# Designing a nanobody against a bacterial plasmid stabilization protein

The target is a bacterial plasmid stabilization system protein: MSYQVTFTEIALKNLKTYPAKDQKLILQKIEQCAENPLNMPNVKKLVNFSPSYRLRAGNYRILFERDDVAKLIDVIDILPRREAYRRRD

The starting nanobody, numbered sequentially along its chain, is: QVQLQESGGGLVQSGGSLRLSCAASRNISDFPFVGWYRQAPGNQRELVASITSGGTIKYVDSVKGRFTISRDIAENTVYLQMNSLNPEDTAVYYCKGLLRENGFIISYWGKGTQVTVSS

Folding the sequences together gives this model.
């Protein structure tokens, strides 16, 4: 049984700033995760973090919470991959 | 602009009761789903109880019979009555509401209210 996907306002705002090709990829990866969230590759559980999960989608990270009782994937934010640590700013 | 504000947390002894309130900045009947979630240190945020606009109520097993979710449309508020509290109920409690907008389901979270149950 697939999970329902929800988005915070910030996640949607950020998504809409990305190129259309990237938006399509991100949404496809989120949908794949929602169809089989326990076995989705490229998902990492982050201990003591909120949001608790990270999904990689090309050059982006999708930060989400997973509610197995309500069967929800709540996309908290969508960010470019972290290159900032190499650039020191 | 949609805002949810929790209140009613505090310190209570084991066996005690608290009532949490989630006040919405718009008509609470507009939310197809409102849920209470909680997060203890070191744990994931978990659902506690939910109520849909159609009146369907769900609880996780650990709170059944002790917690009651309800809503008051006139006060624009969703409540969580918590009875027979034990230390394992200690957490920050969050209100979440879902709204449909522009082909998406948008989630809104409150800032949370601390509940501490002493032994």
């Amino acid at each position: 049984m697939s999970y329902q996907v929800t988005f915070t306002e910030i996640a949607l705002k950020n998504l809409k700033t990305y190129p259309a090709k990237d938006q399509k990829l991100i949404l496809q990866k989120i949908e794949q995760c929602a169809e089989n969230p326990l076995n989705m590759p490229n998902v990492k559980k982050l201990v003591n973090f909120s949001p608790s999960y990270r999904l990689r989608a090309g050059n982006y990270r999708i930060l989400f919470e997973r509610d197995d009782v309500a069967k929800l994937i709540d996309v908290i934010d969508i960010l470019p991959r972290r290159e900032a640590y190499r650039r020191r700013d | 602009q949609v805002q949810l504000q929790e209140s009613g947390g505090g310190l209570v002894q084991s066996g005690g009761s608290l009532r949490l309130s989630c006040a919405a900045s718009r008509n609470i009947s507009d939310f197809p789903f409102v849920g209470w979630y909680r997060q203890a240190p070191g744990n994931q945020r978990e659902l506690v109880a939910s109520i849909t606009s159609g009146g369907t109520i769900k609880y996780v097993d650990s709170v059944k019979g002790r917690f009651t979710i309800s809503r008051d449309i006139a006060e624009n508020t969703v409540y969580l009555q918590m009875n027979s509290l034990n230390p394992e109920d200690t957490a920050v409690y969050y209100c979440k509401g879902l709204l449909r907008e522009n082909g998406f389901i948008i989630s809104y979270w409150g800032k949370g209210t601390q509940v501490t149950v002493s032994s």

Every structure and binding outcome here comes from computation, not experiment.

## CDR3 along the target's strand

What does I106A+S107T+Y108R do to the starting design?

Prediction: The mutant is a far poorer predicted binder and has no reliable docking position. In the starting design, CDR3's I106 touches target E9 and L12, S107 hydrogen-bonds to target F7 and D74, and Y108 rests against E9. With these neighbours changed together, no single substitution can be blamed.

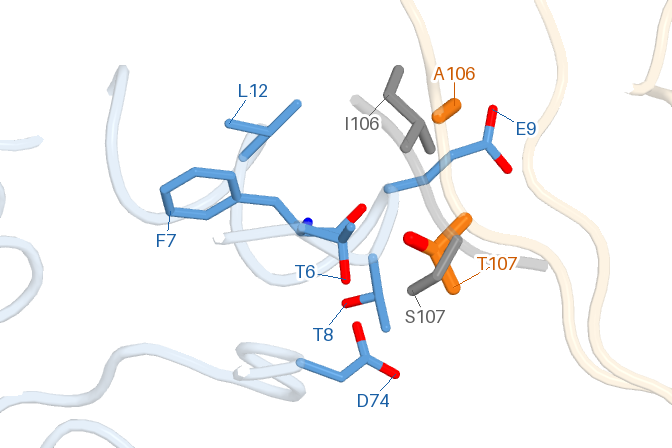
S107T and I106A are overlaid on the earlier pose near target F7, E9, L12 and D74, with old side chains gray, new ones orange and target residues blue. Dashes in these pictures mark polar contacts in a single prediction; the text counts only contacts that most of the models share.

How does S107A fare alone?

Prediction: It makes a poorer predicted binder, so the starting design remains the incumbent, our best so far. Alanine keeps the backbone hydrogen bond with target F7 but lacks the hydroxyl that reached target D74. Leaving this side chain without a polar partner is the likely cost.

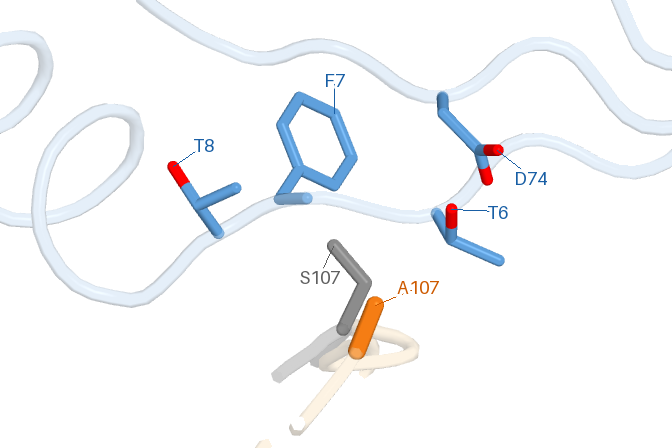
S107A is shown beside target T6, F7, T8 and D74.

## CDR1 and CDR2 with CDR3

What about F33W+I57L+S107A?

Prediction: This is a better predicted binder and becomes the incumbent. In CDR1, F33 had no consistent target contact, while the larger tryptophan grazes target A70. Position 57 in CDR2 makes no lasting contact either way, and A107 again keeps only the backbone bond to target F7. Since S107A alone hurts, the gain presumably involves F33W, I57L or both, though the contacts explain little.

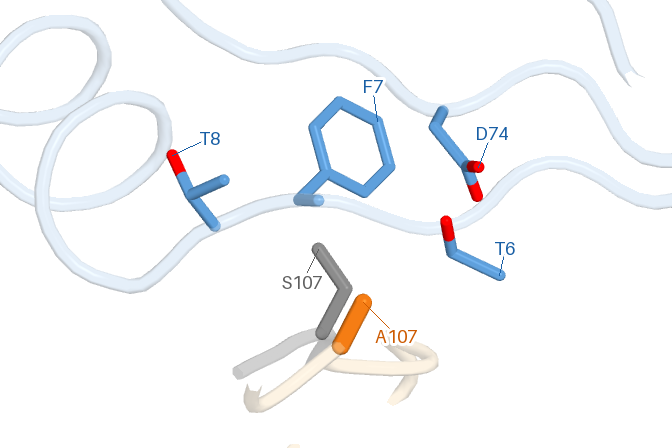
The S107A site of this mutant appears with target T6, F7, T8 and D74.

## CDR3's hydrophobic side chains

Where does L98I+I106H+Y108I leave the design?

Prediction: Predicted binding is much poorer, and the model cannot settle on a complex. The incumbent sets L98 against target T6, I106 against L12 and Y108 against E9. A polar histidine may suit the leucine contact badly, but reshaping position 98 or removing the tyrosine ring could matter too.

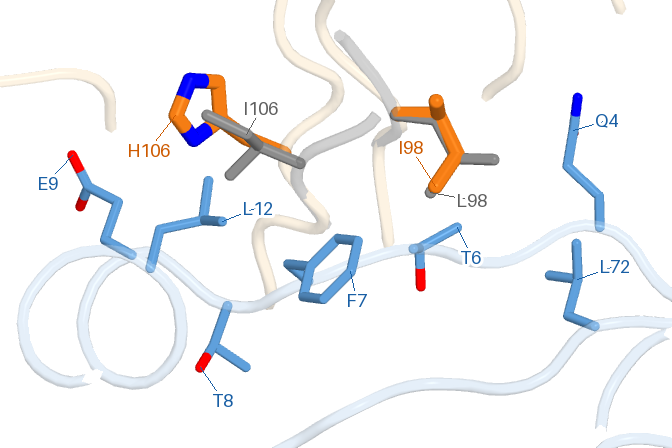
I106H and L98I are superimposed on the earlier pose near target T6, E9, L12 and L72.

What happens with F104G?

Prediction: A far poorer predicted binder results, with no dependable pose. The nanobody's F104 ring lies against target F7 and L12, a natural match of oily surfaces. Glycine removes that side chain and makes the backbone more flexible, and both effects probably count against it.

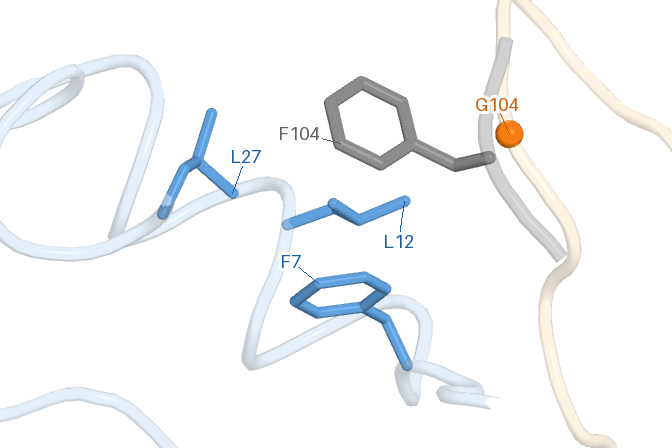
F104G is mapped onto the earlier pose beside target F7, L12 and L27.

How does L98Q+F104L+I105L compare?

Prediction: It too is a much poorer predicted binder, and its placement is uncertain. In the incumbent, L98 touches target T6, F104 meets F7 and L12, and I105 contacts Q4 and T6 while bonding to F7's backbone. Added polarity at 98, the missing ring at 104 and altered branching at 105 are all possible causes.

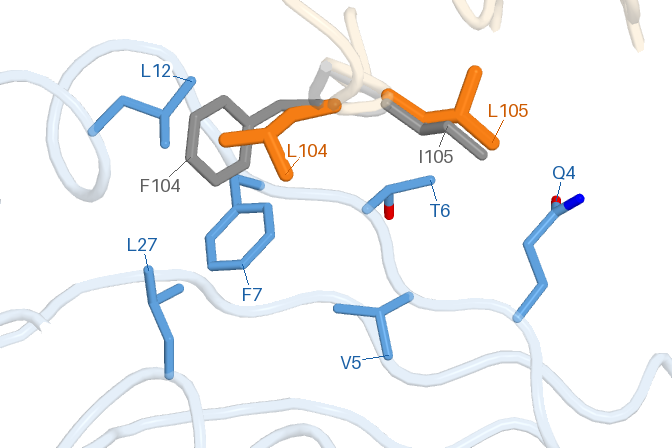
I105L and F104L are drawn with target Q4, T6, F7 and L12.

## CDR2 near target V69

What is the effect of K58M?

Prediction: The mutant is a better predicted binder and takes over as incumbent. The nanobody's K58 lay against target V69 and hydrogen-bonded to its backbone, whereas methionine only brushes V69. The contacts do not explain the gain, though an uncharged side chain may be easier to accommodate beside a valine.

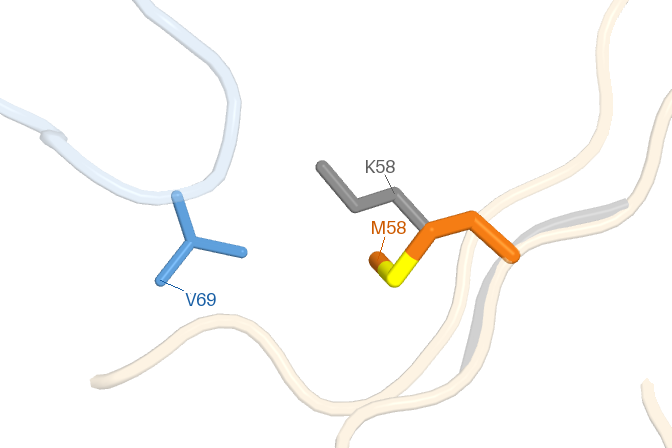
K58M is shown next to target V69.

## CDR3 around target T6, F7 and L12

What follows from I106T?

Prediction: It yields a far poorer predicted binder that finds no convincing pose. The incumbent's I106 nestles against target L12. Threonine keeps the branch near the backbone but is shorter and carries a hydroxyl, so it probably covers that hydrophobic residue less well.

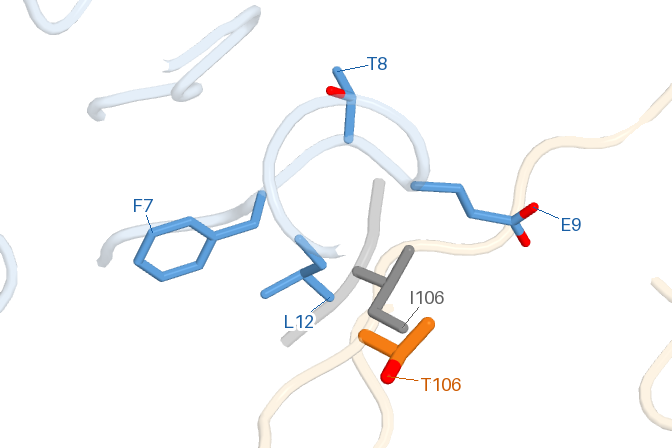
I106T appears with target F7, T8, E9 and L12.

And A107N?

Prediction: Here we get a better predicted binder, which is carried forward. Asparagine keeps alanine's backbone bond with target F7 and also touches and hydrogen-bonds to target T6, whose hydroxyl is a good partner for an amide. Elsewhere, the nanobody's W33 meets target L72 and Y108 gains a hydrogen bond to E9, while Y37 and I105 stop packing against target D67 and Q4, respectively. The new T6 bond plausibly helps, along with this resettling.

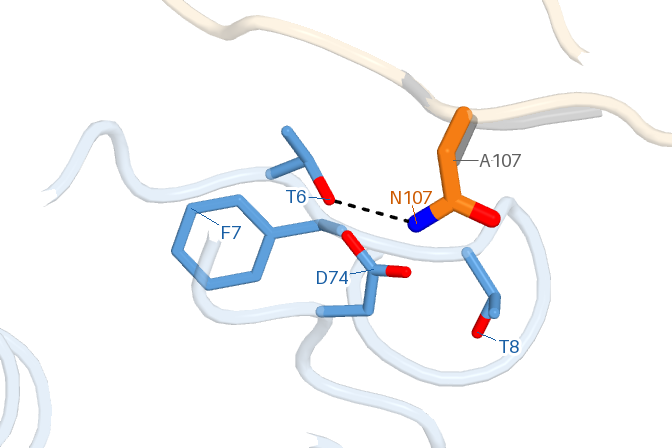
A107N is drawn among target T6, F7, T8 and D74.

What does K96D+I106P+N107D do?

Prediction: This combination is a much poorer predicted binder, with no trustworthy docked structure. The incumbent's K96 forms a salt bridge with target D74, I106 touches L12, and N107 bonds to T6 and F7. The aspartates may repel D74 and proline may distort the backbone, but these effects cannot be separated.

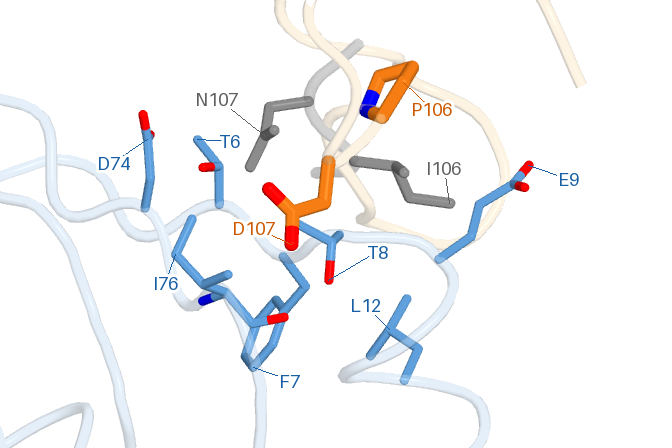
N107D and I106P are placed on the earlier pose near target T6, F7, L12 and D74.

How about K96Q+F104L+I106M?

Prediction: Again the predicted binder is far poorer, and its pose is unresolved. Glutamine lacks the charge K96 offers target D74. Leucine and methionine stay hydrophobic but change the shapes that meet target F7 and L12. Either the lost charge or the altered fit could be responsible.

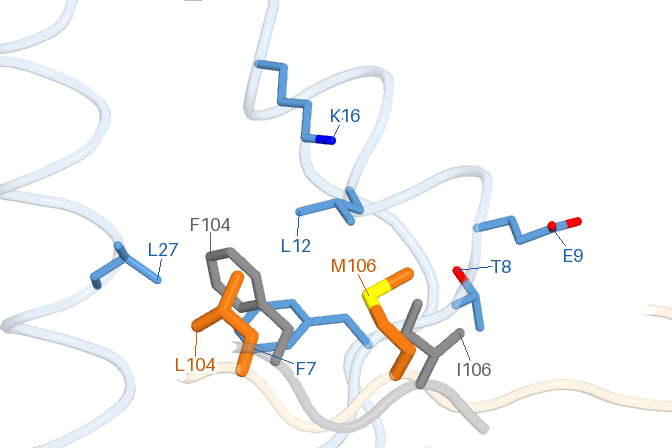
I106M and F104L are shown with target F7, L12, K16 and L27.

What comes of N107S, which restores the starting residue?

Prediction: Serine gives a poorer predicted binder than asparagine. It keeps the backbone bond with target F7 but trades the T6 contacts for a hydrogen bond to D74. The nanobody's W109 also bonds to D74 and I105 regains target Q4, while W33 and L98 lose target L72. The arrangement engaging T6 and L72 appears to be preferred.

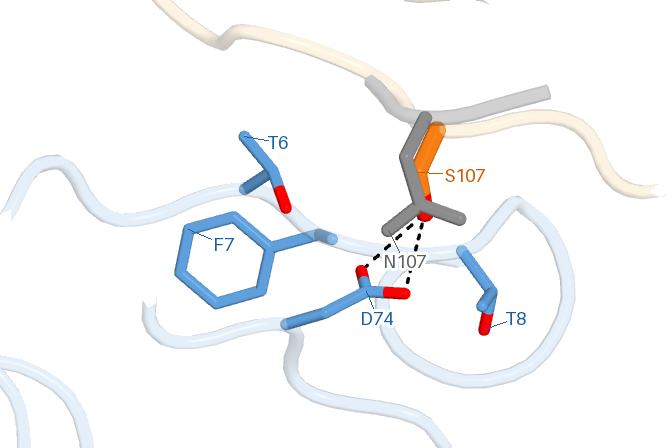
N107S appears beside target T6, F7, T8 and D74.

What if the substitution is N107P?

Prediction: The result is a far poorer predicted binder that the model cannot place reliably. Proline cannot reproduce asparagine's side-chain bond to target T6. It also lacks a backbone NH, which probably disrupts the pairing with target F7 that serine, alanine and asparagine all maintain.

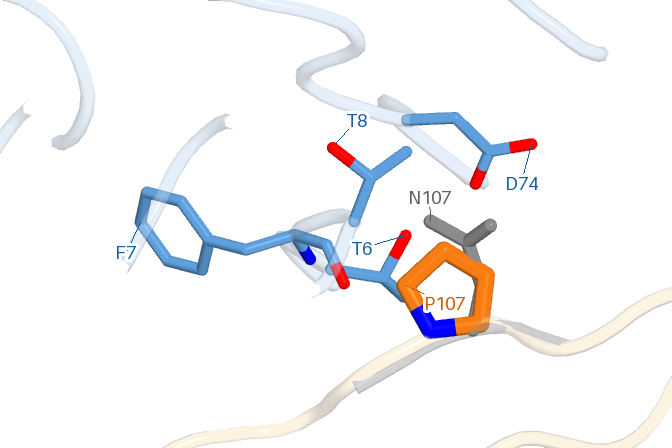
N107P is overlaid on the earlier pose with target T6, F7, T8 and D74.

## CDR3's leucine and isoleucines

How does L98I behave by itself?

Prediction: It is a much poorer predicted binder. Isoleucine still touches target T6 and L72, as leucine does, and the nanobody's I105 even regains target Q4. The contacts leave the drop unexplained, although branching closer to the backbone may fit this site less comfortably.

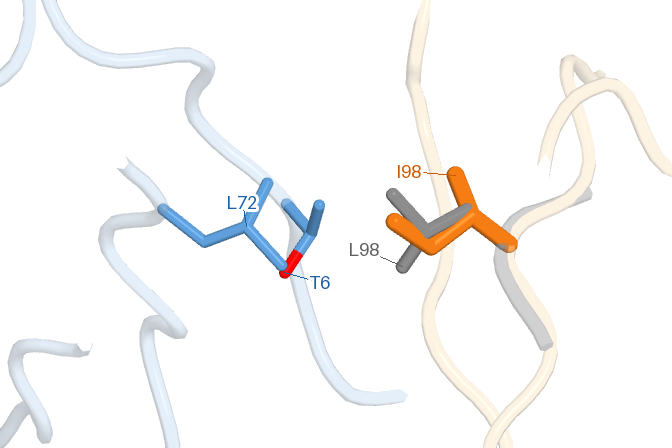
L98I is shown with target T6 and L72.

What does I105V change?

Prediction: The mutant is about as good a predicted binder as the incumbent, which stays in place. Valine preserves the contact with target T6 and the backbone bond with F7, and the nanobody's framework Y37 again packs against target D67. Isoleucine's extra carbon seems to contribute little here.

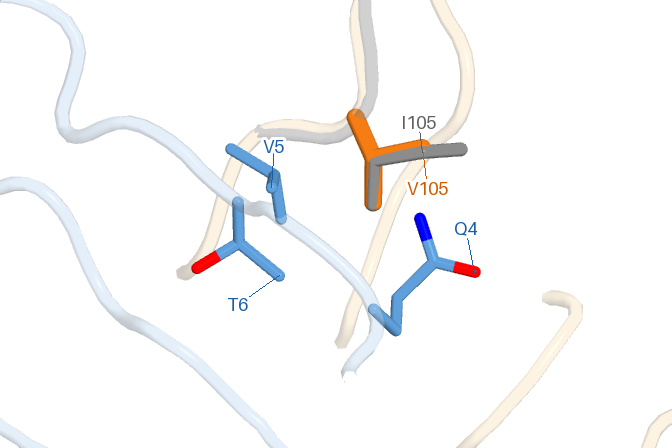
I105V is drawn near target Q4, V5 and T6.

How does I106T fare now that N107 is present?

Prediction: Once more it makes a far poorer predicted binder, without a settled pose. The incumbent's I106 still rests against target L12, and the bonds made by N107 apparently cannot compensate for a smaller, more polar residue next door.

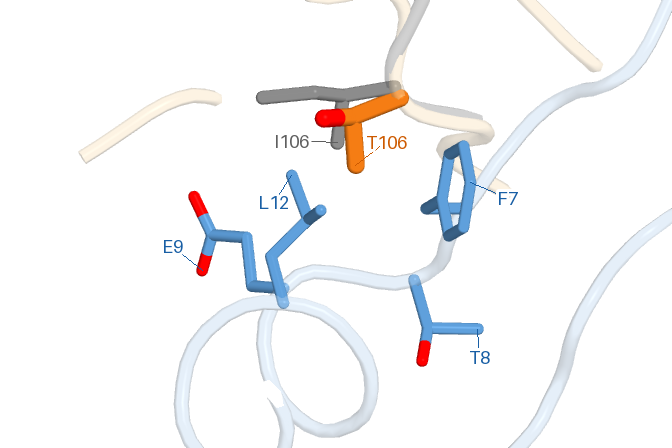
I106T is superimposed on the earlier pose beside target F7, T8, E9 and L12.

## What this target wants

The best design overall carries F33W+I57L+K58M+S107N relative to the start. It is a far better predicted binder, with a confidently modelled interface.

Its sequence is: QVQLQESGGGLVQSGGSLRLSCAASRNISDFPWVGWYRQAPGNQRELVASITSGGTLMYVDSVKGRFTISRDIAENTVYLQMNSLNPEDTAVYYCKGLLRENGFIINYWGKGTQVTVSS

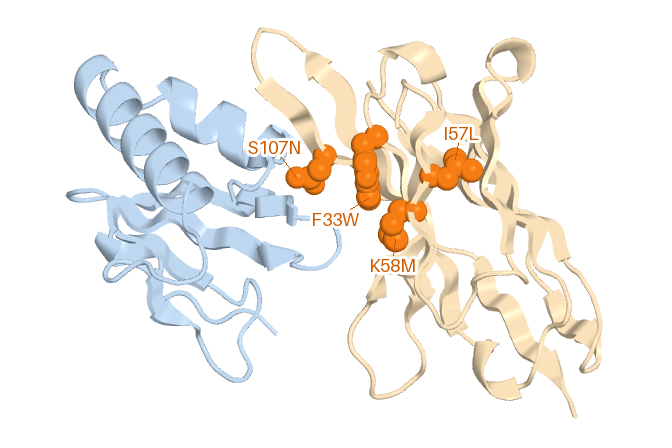
The whole final complex shows the target in pale blue, the nanobody in pale orange and the side chains that differ from the start as orange spheres.

The predictions favor a CDR3 that pairs with the backbone of target F7 through positions 105 and 107. Isoleucine or valine serves at 105, while asparagine, reaching target T6, is the best residue tried at 107. Around that pairing they favor hydrophobic side chains: F104 against target F7 and L12, I106 against L12, and leucine specifically at 98 against T6 and L72.

The modelled interface also matches the target's acidic residues with a positive charge or hydrogen-bond donors: the nanobody's K96 with D74, Y108 with E9 and framework Y37 with D67. Its W33 covers target L72, and framework L47 meets V69 and A70. None of these nanobody positions is tested alone, so their individual importance is less certain. At CDR2 position 58, methionine is favored over lysine.

The predictions argue most clearly against glycine at 104, threonine at 106, proline at 107 and isoleucine at 98. Combinations that remove the charge at 96 or the ring at 104 or 108 also fare badly, so those features are best kept.